# Mutating a nanobody against a helix-hairpin-helix protein

The target was a protein containing a class 1 helix-hairpin-helix DNA-binding motif, from the bacterial candidate phyla; the sequence used may be just one domain. The site combined a loop near the middle of the chain, short helical segments and the C-terminal tail.

Target sequence: MLALSGAILLGSGVSLGIGFSQLQVPHPEFQAQGLSQPSQQPDSSVEQAAEFPININTASTLALEALPGIGPSKAAAIAAYREDQGEFKSISEIQNVPGIGPKIYAQIKDLITVK

Starting nanobody (VHH): QVQLQESGGGLVQSGGSLRLSCAASRNLSIFKANGWYRQAPGNQRELVASIISSGRTAYVDSVKGRFTISRDIAENTVYLQMNSLNPEDTAVYYCKGLRKRGDDNYDYWGKGTQVTVSS

This is the structural model for those sequences.
């Protein structure tokens, strides 16, 4: 019966969601799956409740998705823009983000702020 | 000038329902978004539900499926229908309106209405 020896030690690698172990598990489908976990629930199809106005310099991508016309791709683009170019100095600067033109801006301008 | 006034709070038994109303002194169309917040003793005020001018709504997880926010422009009133209440919903409930003028944002708050859910 030895084998268990490794069980726990699998070792500590499971630092718990820090994302190193799962790739180590080539496939232990049992593993990656077994914990599927309460990570996030996809089904909440979550429309995260958001406090309006949304600060486009600090909001998470999930909070940005509360804006009309802003799905995961555009929210990621907003976050990437502010990380690359720095914080927005005015709400109109959000139009510099790829995919956010005048039509989308008109839908969101009254719901966002730069503080 | 712009005022929000909540009503409809009170004492209700667990499992019961209440409908809160938030009457605006001016046309609701001045608000780009409205929300309901609550504050239990000793806690920070927290968002409960929001609605934007297009009608899109969102809820915090603890009330999803039980609470419904809506706006009635003709009655100048924002509503919060609260069903399946439990004691943890006990709080003062506040209505908020976001008004935007130019680039400036203005928050308008009601004075709050107490909701008490007894077991």
């Amino acid at each position: 019966m030895l084998a268990l020896s490794g069980a726990i030690l699998l070792g500590s690698g499971v630092s718990l969601g820090i994302g190193f172990s799962q790739l180590q598990v080539p496939h232990p489908e049992f593993q990656a799956q077994g914990l599927s976990q309460p990570s996030q629930q996809p089904d909440s199809s979550v429309e995260q409740a958001a406090e309006f106005p949304i600060n486009i310099n600090t909001a998470s991508t999930l909070a940005l998705e509360a804006l009309p016309g802003i799905g995961p791709s555009k929210a990621a683009a907003i976050a990437a823009y502010r990380e690359d170019q720095g914080e927005f100095k005015s709400i109109s600067e959000i139009q510099n983000v790829p995919g956010i033109g005048p039509k989308i801006y008109a839908q969101i301008k009254d719901l966002i702020t730069v503080k | 000038q712009v005022q929000l006034q909540e009503s409809g709070g009170g004492l209700v038994q667990s499992g019961g329902s209440l409908r809160l109303s938030c009457a605006a002194s001016r046309n609701l169309s001045i608000f780009k978004a409205n929300g309901w917040y609550r504050q239990a003793p000793g806690n920070q005020r927290e968002l409960v539900a929001s609605i934007i001018s297009s009608g899109r709504t969102a809820y915090v997880d603890s009330v999803k499926g039980r609470f419904t926010i809506s706006r009635d422009i003709a009655e100048n009133t924002v509503y919060l229908q609260m069903n399946s209440l439990n004691p943890e919903d006990t709080a003062v409930y506040y209505c908020k309106g976001l008004r935007k003028r130019g680039d400036d944002n203005y928050d308008y708050w009601g004075k709050g209405t107490q909701v008490t859910v007894s077991s």

Nothing was measured in a laboratory: all structures and outcomes were computed. Residues are numbered sequentially along each chain, not by an antibody scheme. Mutations were always in the binder, and each mutant was compared with the parent sequence, the best design up to that point.

## Mutant 1

The first mutation was D to G at position 107, in CDR3, where the aspartate had only grazed target P53. Computed binding went down, and no reliable pose emerged. So faint a contact does not explain the loss; glycine may have made the loop too flexible.

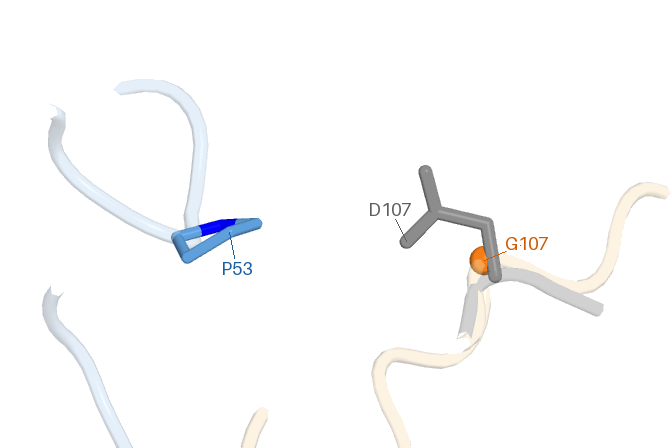
D to G at position 107 with target P53, showing the old side chain in gray, the new in orange and the target in blue. Each close-up shows one of several predicted models, with close polar atoms joined by dashes; the text follows the consensus of the predictions, so the two can differ.

## Mutant 2

Also in CDR3, N to H at position 105 replaced an asparagine that lay against target P53 and hydrogen-bonded to T113. Computed binding rose sharply, and this became the parent sequence. In a shifted pose, histidine kept the proline contact and bonded to the backbone of target D110, while binder K100 gained a salt bridge to D110. A flat, polar ring probably suited a spot offering both a proline and exposed backbone.

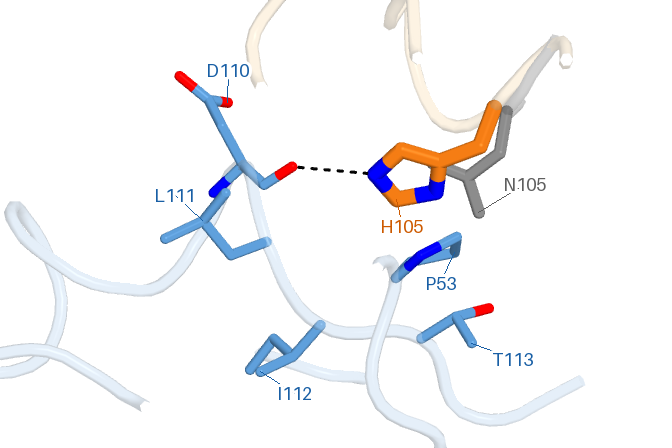
N to H at position 105, with the old binder overlaid on the new pose, and target P53 and D110 to T113.

## Mutant 3

This mutant combined S to T at position 50 (CDR2) with L to F at position 98 (CDR3). Both original residues rested on target F52, and the leucine also met P53. The mutant was predicted to bind much more weakly and had no dependable pose. Either larger side chain could have crowded the target's phenylalanine.

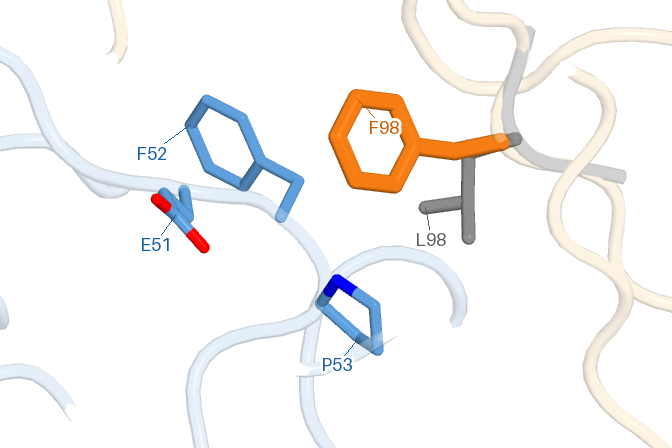
L to F at position 98, overlaid on the parent pose, with target E51, F52 and P53.

## Mutant 4

Next came A to N at position 33 (CDR1) and Y to F at position 59 (CDR2). The alanine touched target F52, while the tyrosine just brushed Q48 and A49. Computed binding fell steeply, with no trustworthy pose. A polar amide may have fitted poorly against the aromatic ring, although the lost tyrosine hydroxyl could also have mattered.

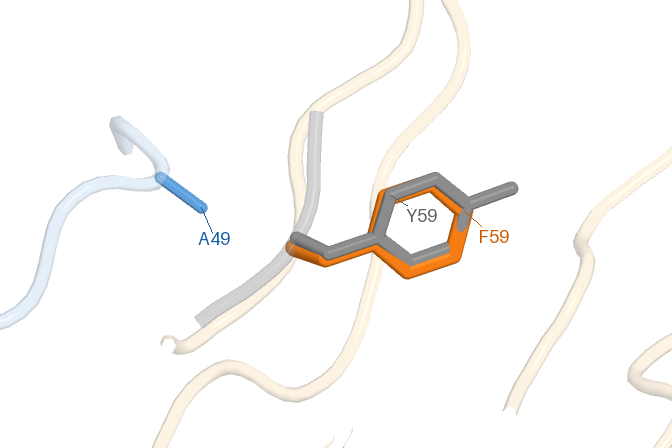
Y to F at position 59, overlaid on the parent pose, with target A49.

## Mutant 5

R to V at position 56 (CDR2) accompanied L to Y at position 98. The arginine had hydrogen-bonded to the backbone of target L67, and the leucine had covered F52 and P53. Predicted binding was far weaker. The pose moved, and valine scarcely reached target A66. Tyrosine kept the leucine's contacts and bonded to the target D110 backbone, but binder H105 lost its own bond there. The tyrosine may thus have only displaced an existing partner, while valine's side chain could donate no hydrogen bond.

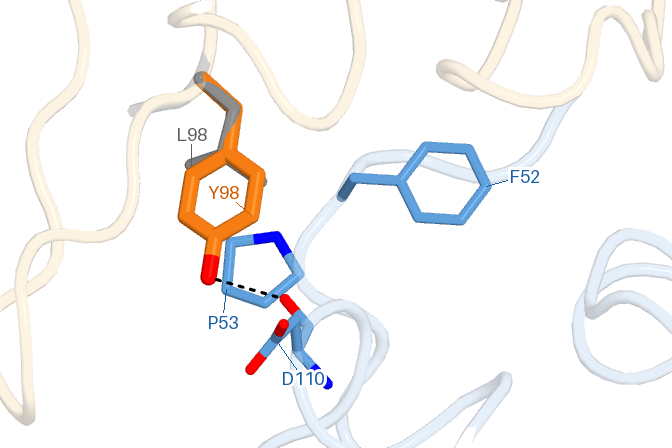
L to Y at position 98, with the old binder overlaid on the new pose, and target F52, P53 and D110.

## Mutant 6

The same positions, facing the target's L67 backbone and its F52 and P53, received R to D at position 56 and L to V at position 98. Computed binding dropped heavily, and the model found no convincing complex. Aspartate cannot ordinarily donate a bond to backbone carbonyls, and valine may have been too short to cover the two rings.

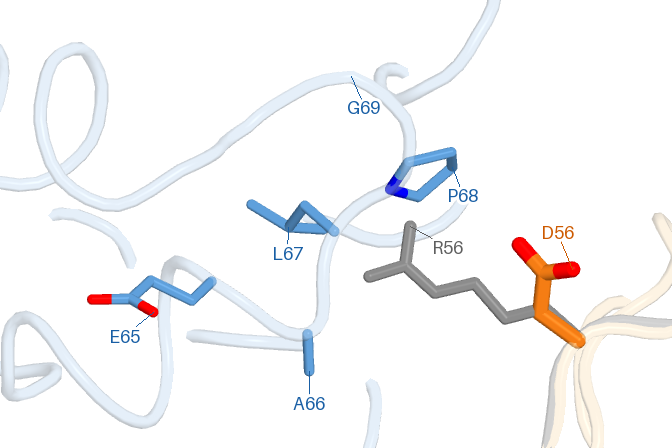
R to D at position 56, overlaid on the parent pose, with target E65 to G69.

## Mutant 7

I to V at position 52 (CDR2) was paired with D to G at position 107. The isoleucine contacted target F52, P68 and L111; the aspartate now had no lasting target contact. The mutant was predicted to bind more weakly. Valine no longer reached P68, and binder K96 lost its bond to the target F52 backbone. Binder R56 picked up P68 and binder D104 formed a salt bridge with target K115, evidently without compensating. Since the glycine had already been unfavorable alone, valine's share was uncertain.

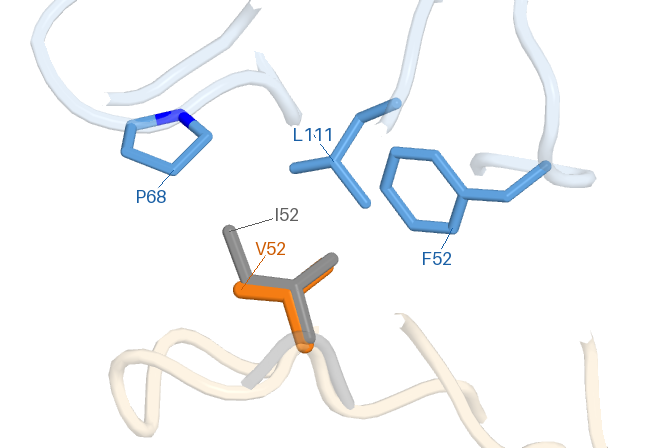
I to V at position 52, with the old binder overlaid on the new pose, and target F52, P68 and L111.

## Mutant 8

CDR3 received K to H at position 100 and H to R at position 105. The lysine had a salt bridge with target D110 and a bond to the K109 backbone; the histidine met target P53 and the D110 backbone. Computed binding went far down, leaving no reliable pose. Removing the ring at 105 may have undone the earlier gain, though the two effects could not be separated.

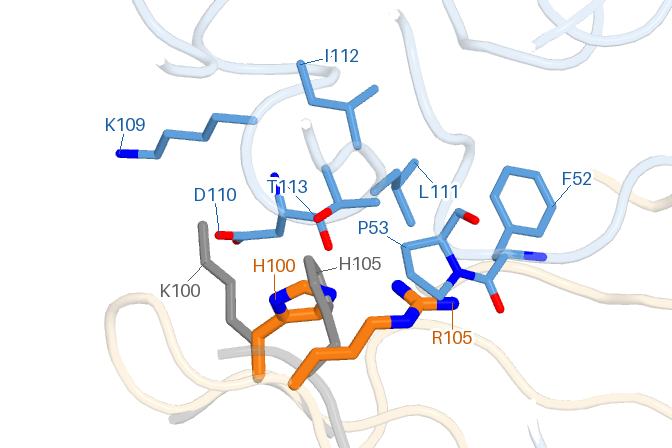
K to H at position 100 and H to R at position 105, overlaid on the parent pose, with target F52, P53 and K109 to T113.

## Mutant 9

A to L at position 33 and Y to M at position 59 altered the alanine against target F52 and the tyrosine skimming Q48 and A49. Much weaker binding was predicted, without a credible pose. With both a polar and a nonpolar replacement faring badly at 33, lack of room seemed plausible, but position 59 had changed both times too.

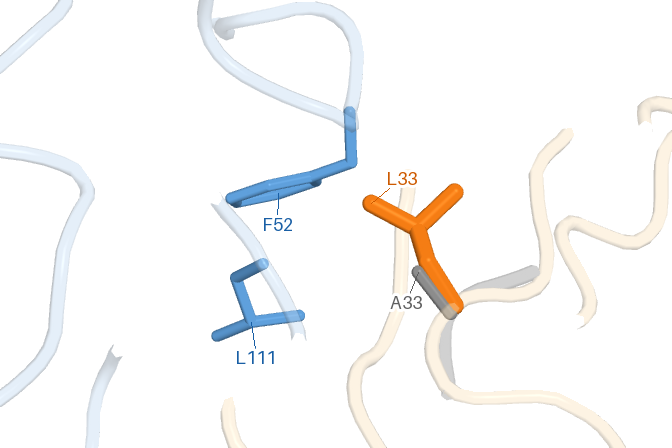
A to L at position 33, overlaid on the parent pose, with target F52 and L111.

## Mutant 10

Here the mutations were K to S at position 100 and H to Y at position 105. Both original residues engaged target D110, with the lysine also bonding to K109 and the histidine resting on P53. Computed binding declined sharply, and no pose could be trusted. Serine gave up the salt bridge, and tyrosine may have been too long to reproduce histidine's backbone bond; neither was tested alone.

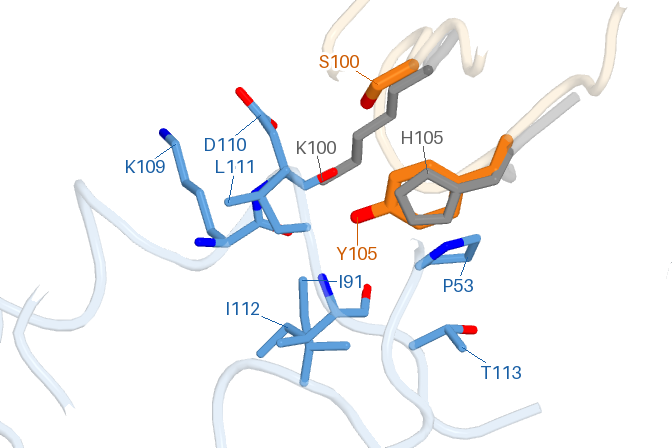
K to S at position 100 and H to Y at position 105, overlaid on the parent pose, with target P53, I91 and K109 to T113.

## Mutant 11

S to M at position 50 and L to Y at position 98 changed two residues lying on target F52, the leucine also touching P53. This mutant was predicted to bind far more weakly, with no well-defined pose. As in mutant 3, added bulk around the phenylalanine was a likely cause.

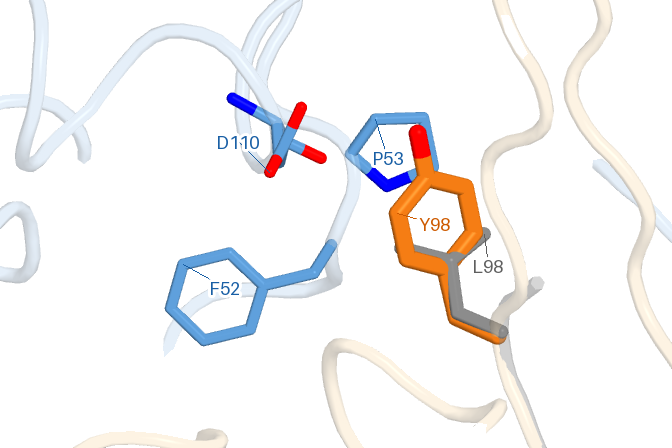
L to Y at position 98, overlaid on the parent pose, with target F52, P53 and D110.

## Mutant 12

K to V at position 32 (CDR1) came with R to K at position 56. The old lysine formed a salt bridge with target D110, and the arginine bonded to the L67 backbone. Computed binding went up, making this the parent sequence. Valine nestled against target D110 and L111, and the new lysine bonded to the backbone of E65, A66 and L67. Binder framework residue Y37 also gained a hydrogen bond to target E51. Either nonpolar contact with L111 or an amine suited to the carbonyls at a helix end could have helped.

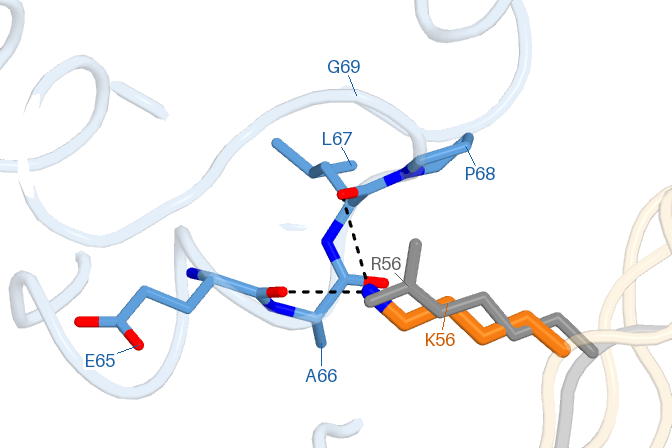
R to K at position 56, with target E65 to G69.

## Mutant 13

A to S at position 58 (CDR2) was combined with K to S at position 100. The alanine had only fleeting contact with target E47 and Q48, whereas the lysine held D110 and the K109 backbone. The mutant was predicted to bind more tightly and took over as the parent sequence.

Binder S58 lay against target A49 and bonded to the A50 backbone, and binder S100 bonded to the target D110 backbone. Binder D103 gained contact with target I91 and a hydrogen bond to T113, although binder K56 lost its bond to target L67. Small hydroxyl groups perhaps let the loops approach the target more closely. Serine at 100 had also appeared in mutant 10, which cast suspicion on that mutant's tyrosine.

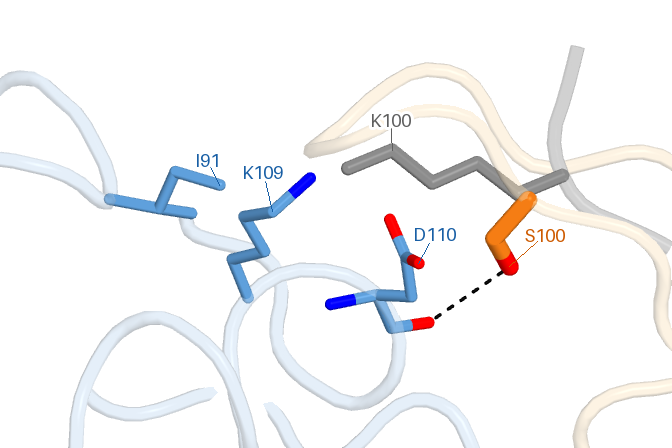
K to S at position 100, with target I91, K109 and D110.

## Mutant 14

S to I at position 58 and S to H at position 100 replaced the serines bonded to the backbone of target A50 and D110. Computed binding went down substantially. In an altered pose, isoleucine met target F52 and A66, while histidine still bonded to D110. Binder Y37, S50 and D103 lost interactions with target E51, A50 and I91, respectively. The bulkier residues may have pushed the binder out of register.

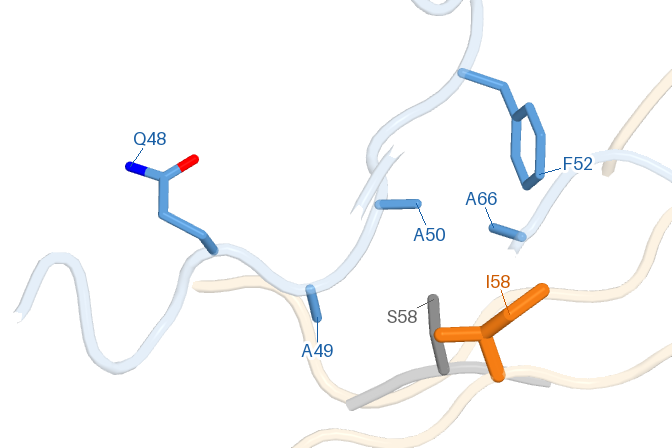
S to I at position 58, with target Q48, A49, A50, F52 and A66.

## Mutant 15

H to I at position 105 was made alone. In this parent sequence, the histidine rested on target P53 and bonded to the I112 backbone. Predicted binding weakened greatly. Isoleucine kept the proline contact but lacked the bond, the pose shifted, and binder D103 let go of target I91 and T113. The histidine's polar ring had probably helped position the neighboring loop.

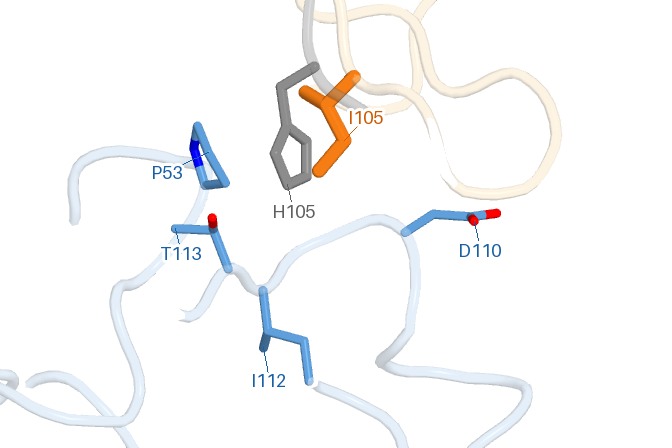
H to I at position 105, with target P53, D110, I112 and T113.

## Mutant 16

This mutant carried I to S at position 52 and S to I at position 100. The isoleucine had spanned target F52, P68 and L111, and the serine had bonded to the D110 backbone. Computed binding fell a long way. The new serine missed P68, the new isoleucine touched D110 without bonding, and binder D103 again left target I91 and T113. Gains by binder S54 on target P68 and binder K56 on the target L67 and I70 backbone did not compensate. Both sites had plausibly received the opposite of their preferred polarity.

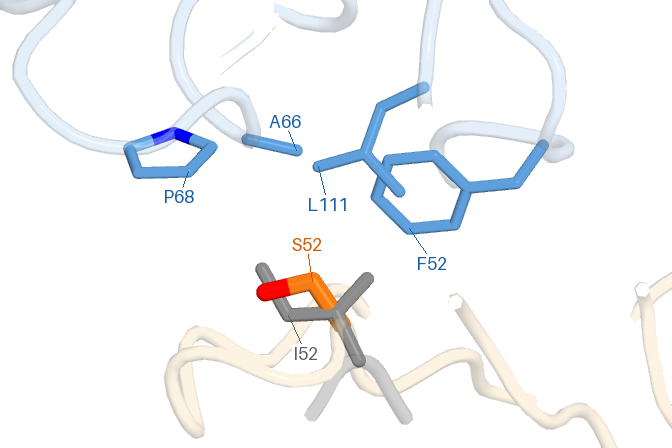
I to S at position 52, with target F52, A66, P68 and L111.

## Mutant 17

In CDR2, S to D at position 58 was joined by Y to W at position 59. The serine touched target A49 and bonded to the A50 backbone; the tyrosine skimmed E47 to A49. The mutant was predicted to bind much more weakly. Aspartate kept the serine's contacts and tryptophan only brushed A49, but the pose shifted. Binder Y37 no longer pressed on target E51, and binder D103 lost a bond to the target V114 backbone. The local contacts explained little, though negative charge may have been unwelcome near target E47 and E51.

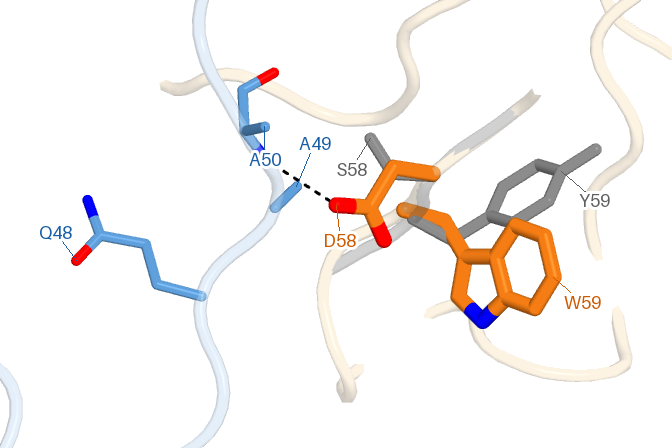
S to D at position 58 and Y to W at position 59, with the old binder overlaid on the new pose, and target Q48, A49 and A50.

## Mutant 18

V to W at position 32 and R to H at position 101 (CDR3) replaced a valine against target L111 and an arginine that hardly met D110. Computed binding went down sharply, and no reliable pose remained. Tryptophan may have been too broad for a place that had accommodated lysine and valine, but its effect was not isolated.

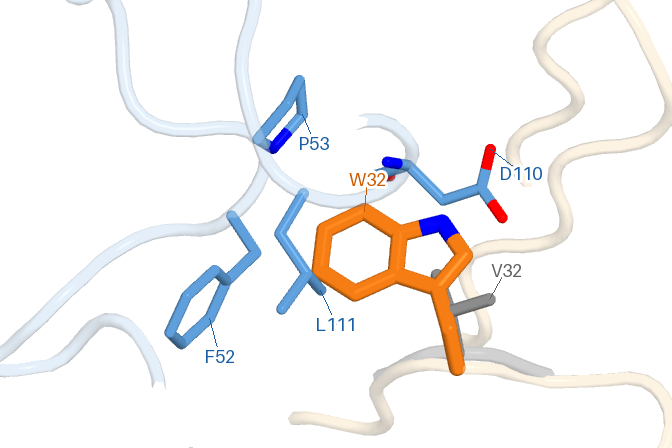
V to W at position 32, overlaid on the parent pose, with target F52, P53, D110 and L111.

## Mutant 19

H to M at position 105 exchanged the histidine that lay on target P53 and bonded to the I112 backbone. Binding was predicted to be far weaker. Methionine touched target P53, D110 and L111, and the backbones of binder Y59 and target A49 formed a new bond. However, the I112 bond disappeared, as did binder D103's hold on target I91 and T113. Broader nonpolar contact apparently could not replace a well-placed hydrogen bond.

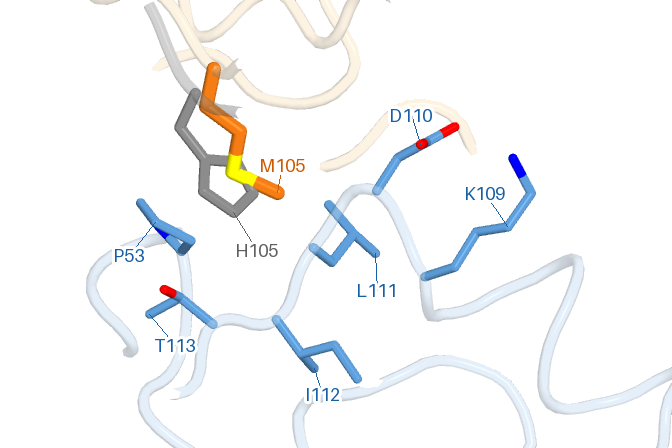
H to M at position 105, with target P53 and K109 to T113.

## What the predictions favor for this target

The best design was mutant 13, which carried V32, K56, S58, S100 and H105. It was predicted to bind much more tightly than the starting nanobody, with a confidently modelled interface.

Final sequence: QVQLQESGGGLVQSGGSLRLSCAASRNLSIFVANGWYRQAPGNQRELVASIISSGKTSYVDSVKGRFTISRDIAENTVYLQMNSLNPEDTAVYYCKGLRSRGDDHYDYWGKGTQVTVSS

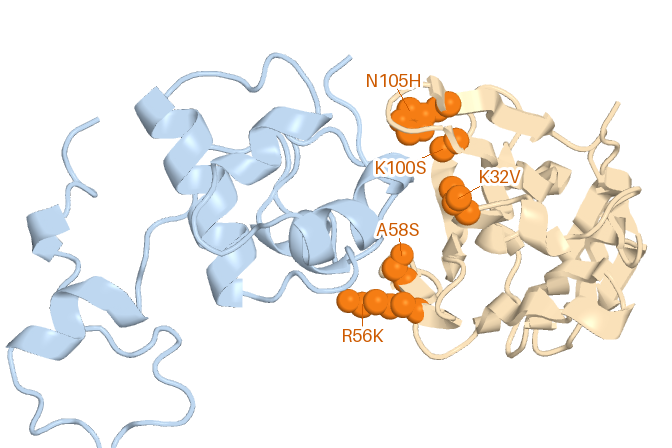
The final complex, with the target in pale blue, the binder in pale orange and side chains differing from the start as orange spheres.

The predictions favored a snug fit around target F52, with small residues at binder positions 33 and 50 and medium aliphatic ones at 52 and 98. Binder V32 and I52 extended that nonpolar contact to target L111.

Around this core, they favored hydrogen bonds to the target backbone: from binder S50 and S58 to A50, K56 to E65, K96 to F52, S100 to D110 and H105 to I112. Binder Y37 held target E51, while binder D103 and D104 engaged the target's tail from T113 to K115. Salt bridges to target D110 proved dispensable.

Histidine at 105 had the clearest support, since single mutations showed it outperforming asparagine, isoleucine and methionine in computed binding. Glycine at 107 was also disfavored on its own. The other lessons came from paired mutations and were less certain: avoid added bulk around target F52, large residues at binder position 32, loss of the hydrogen-bond donor at 56, and bulky or acidic residues at 58.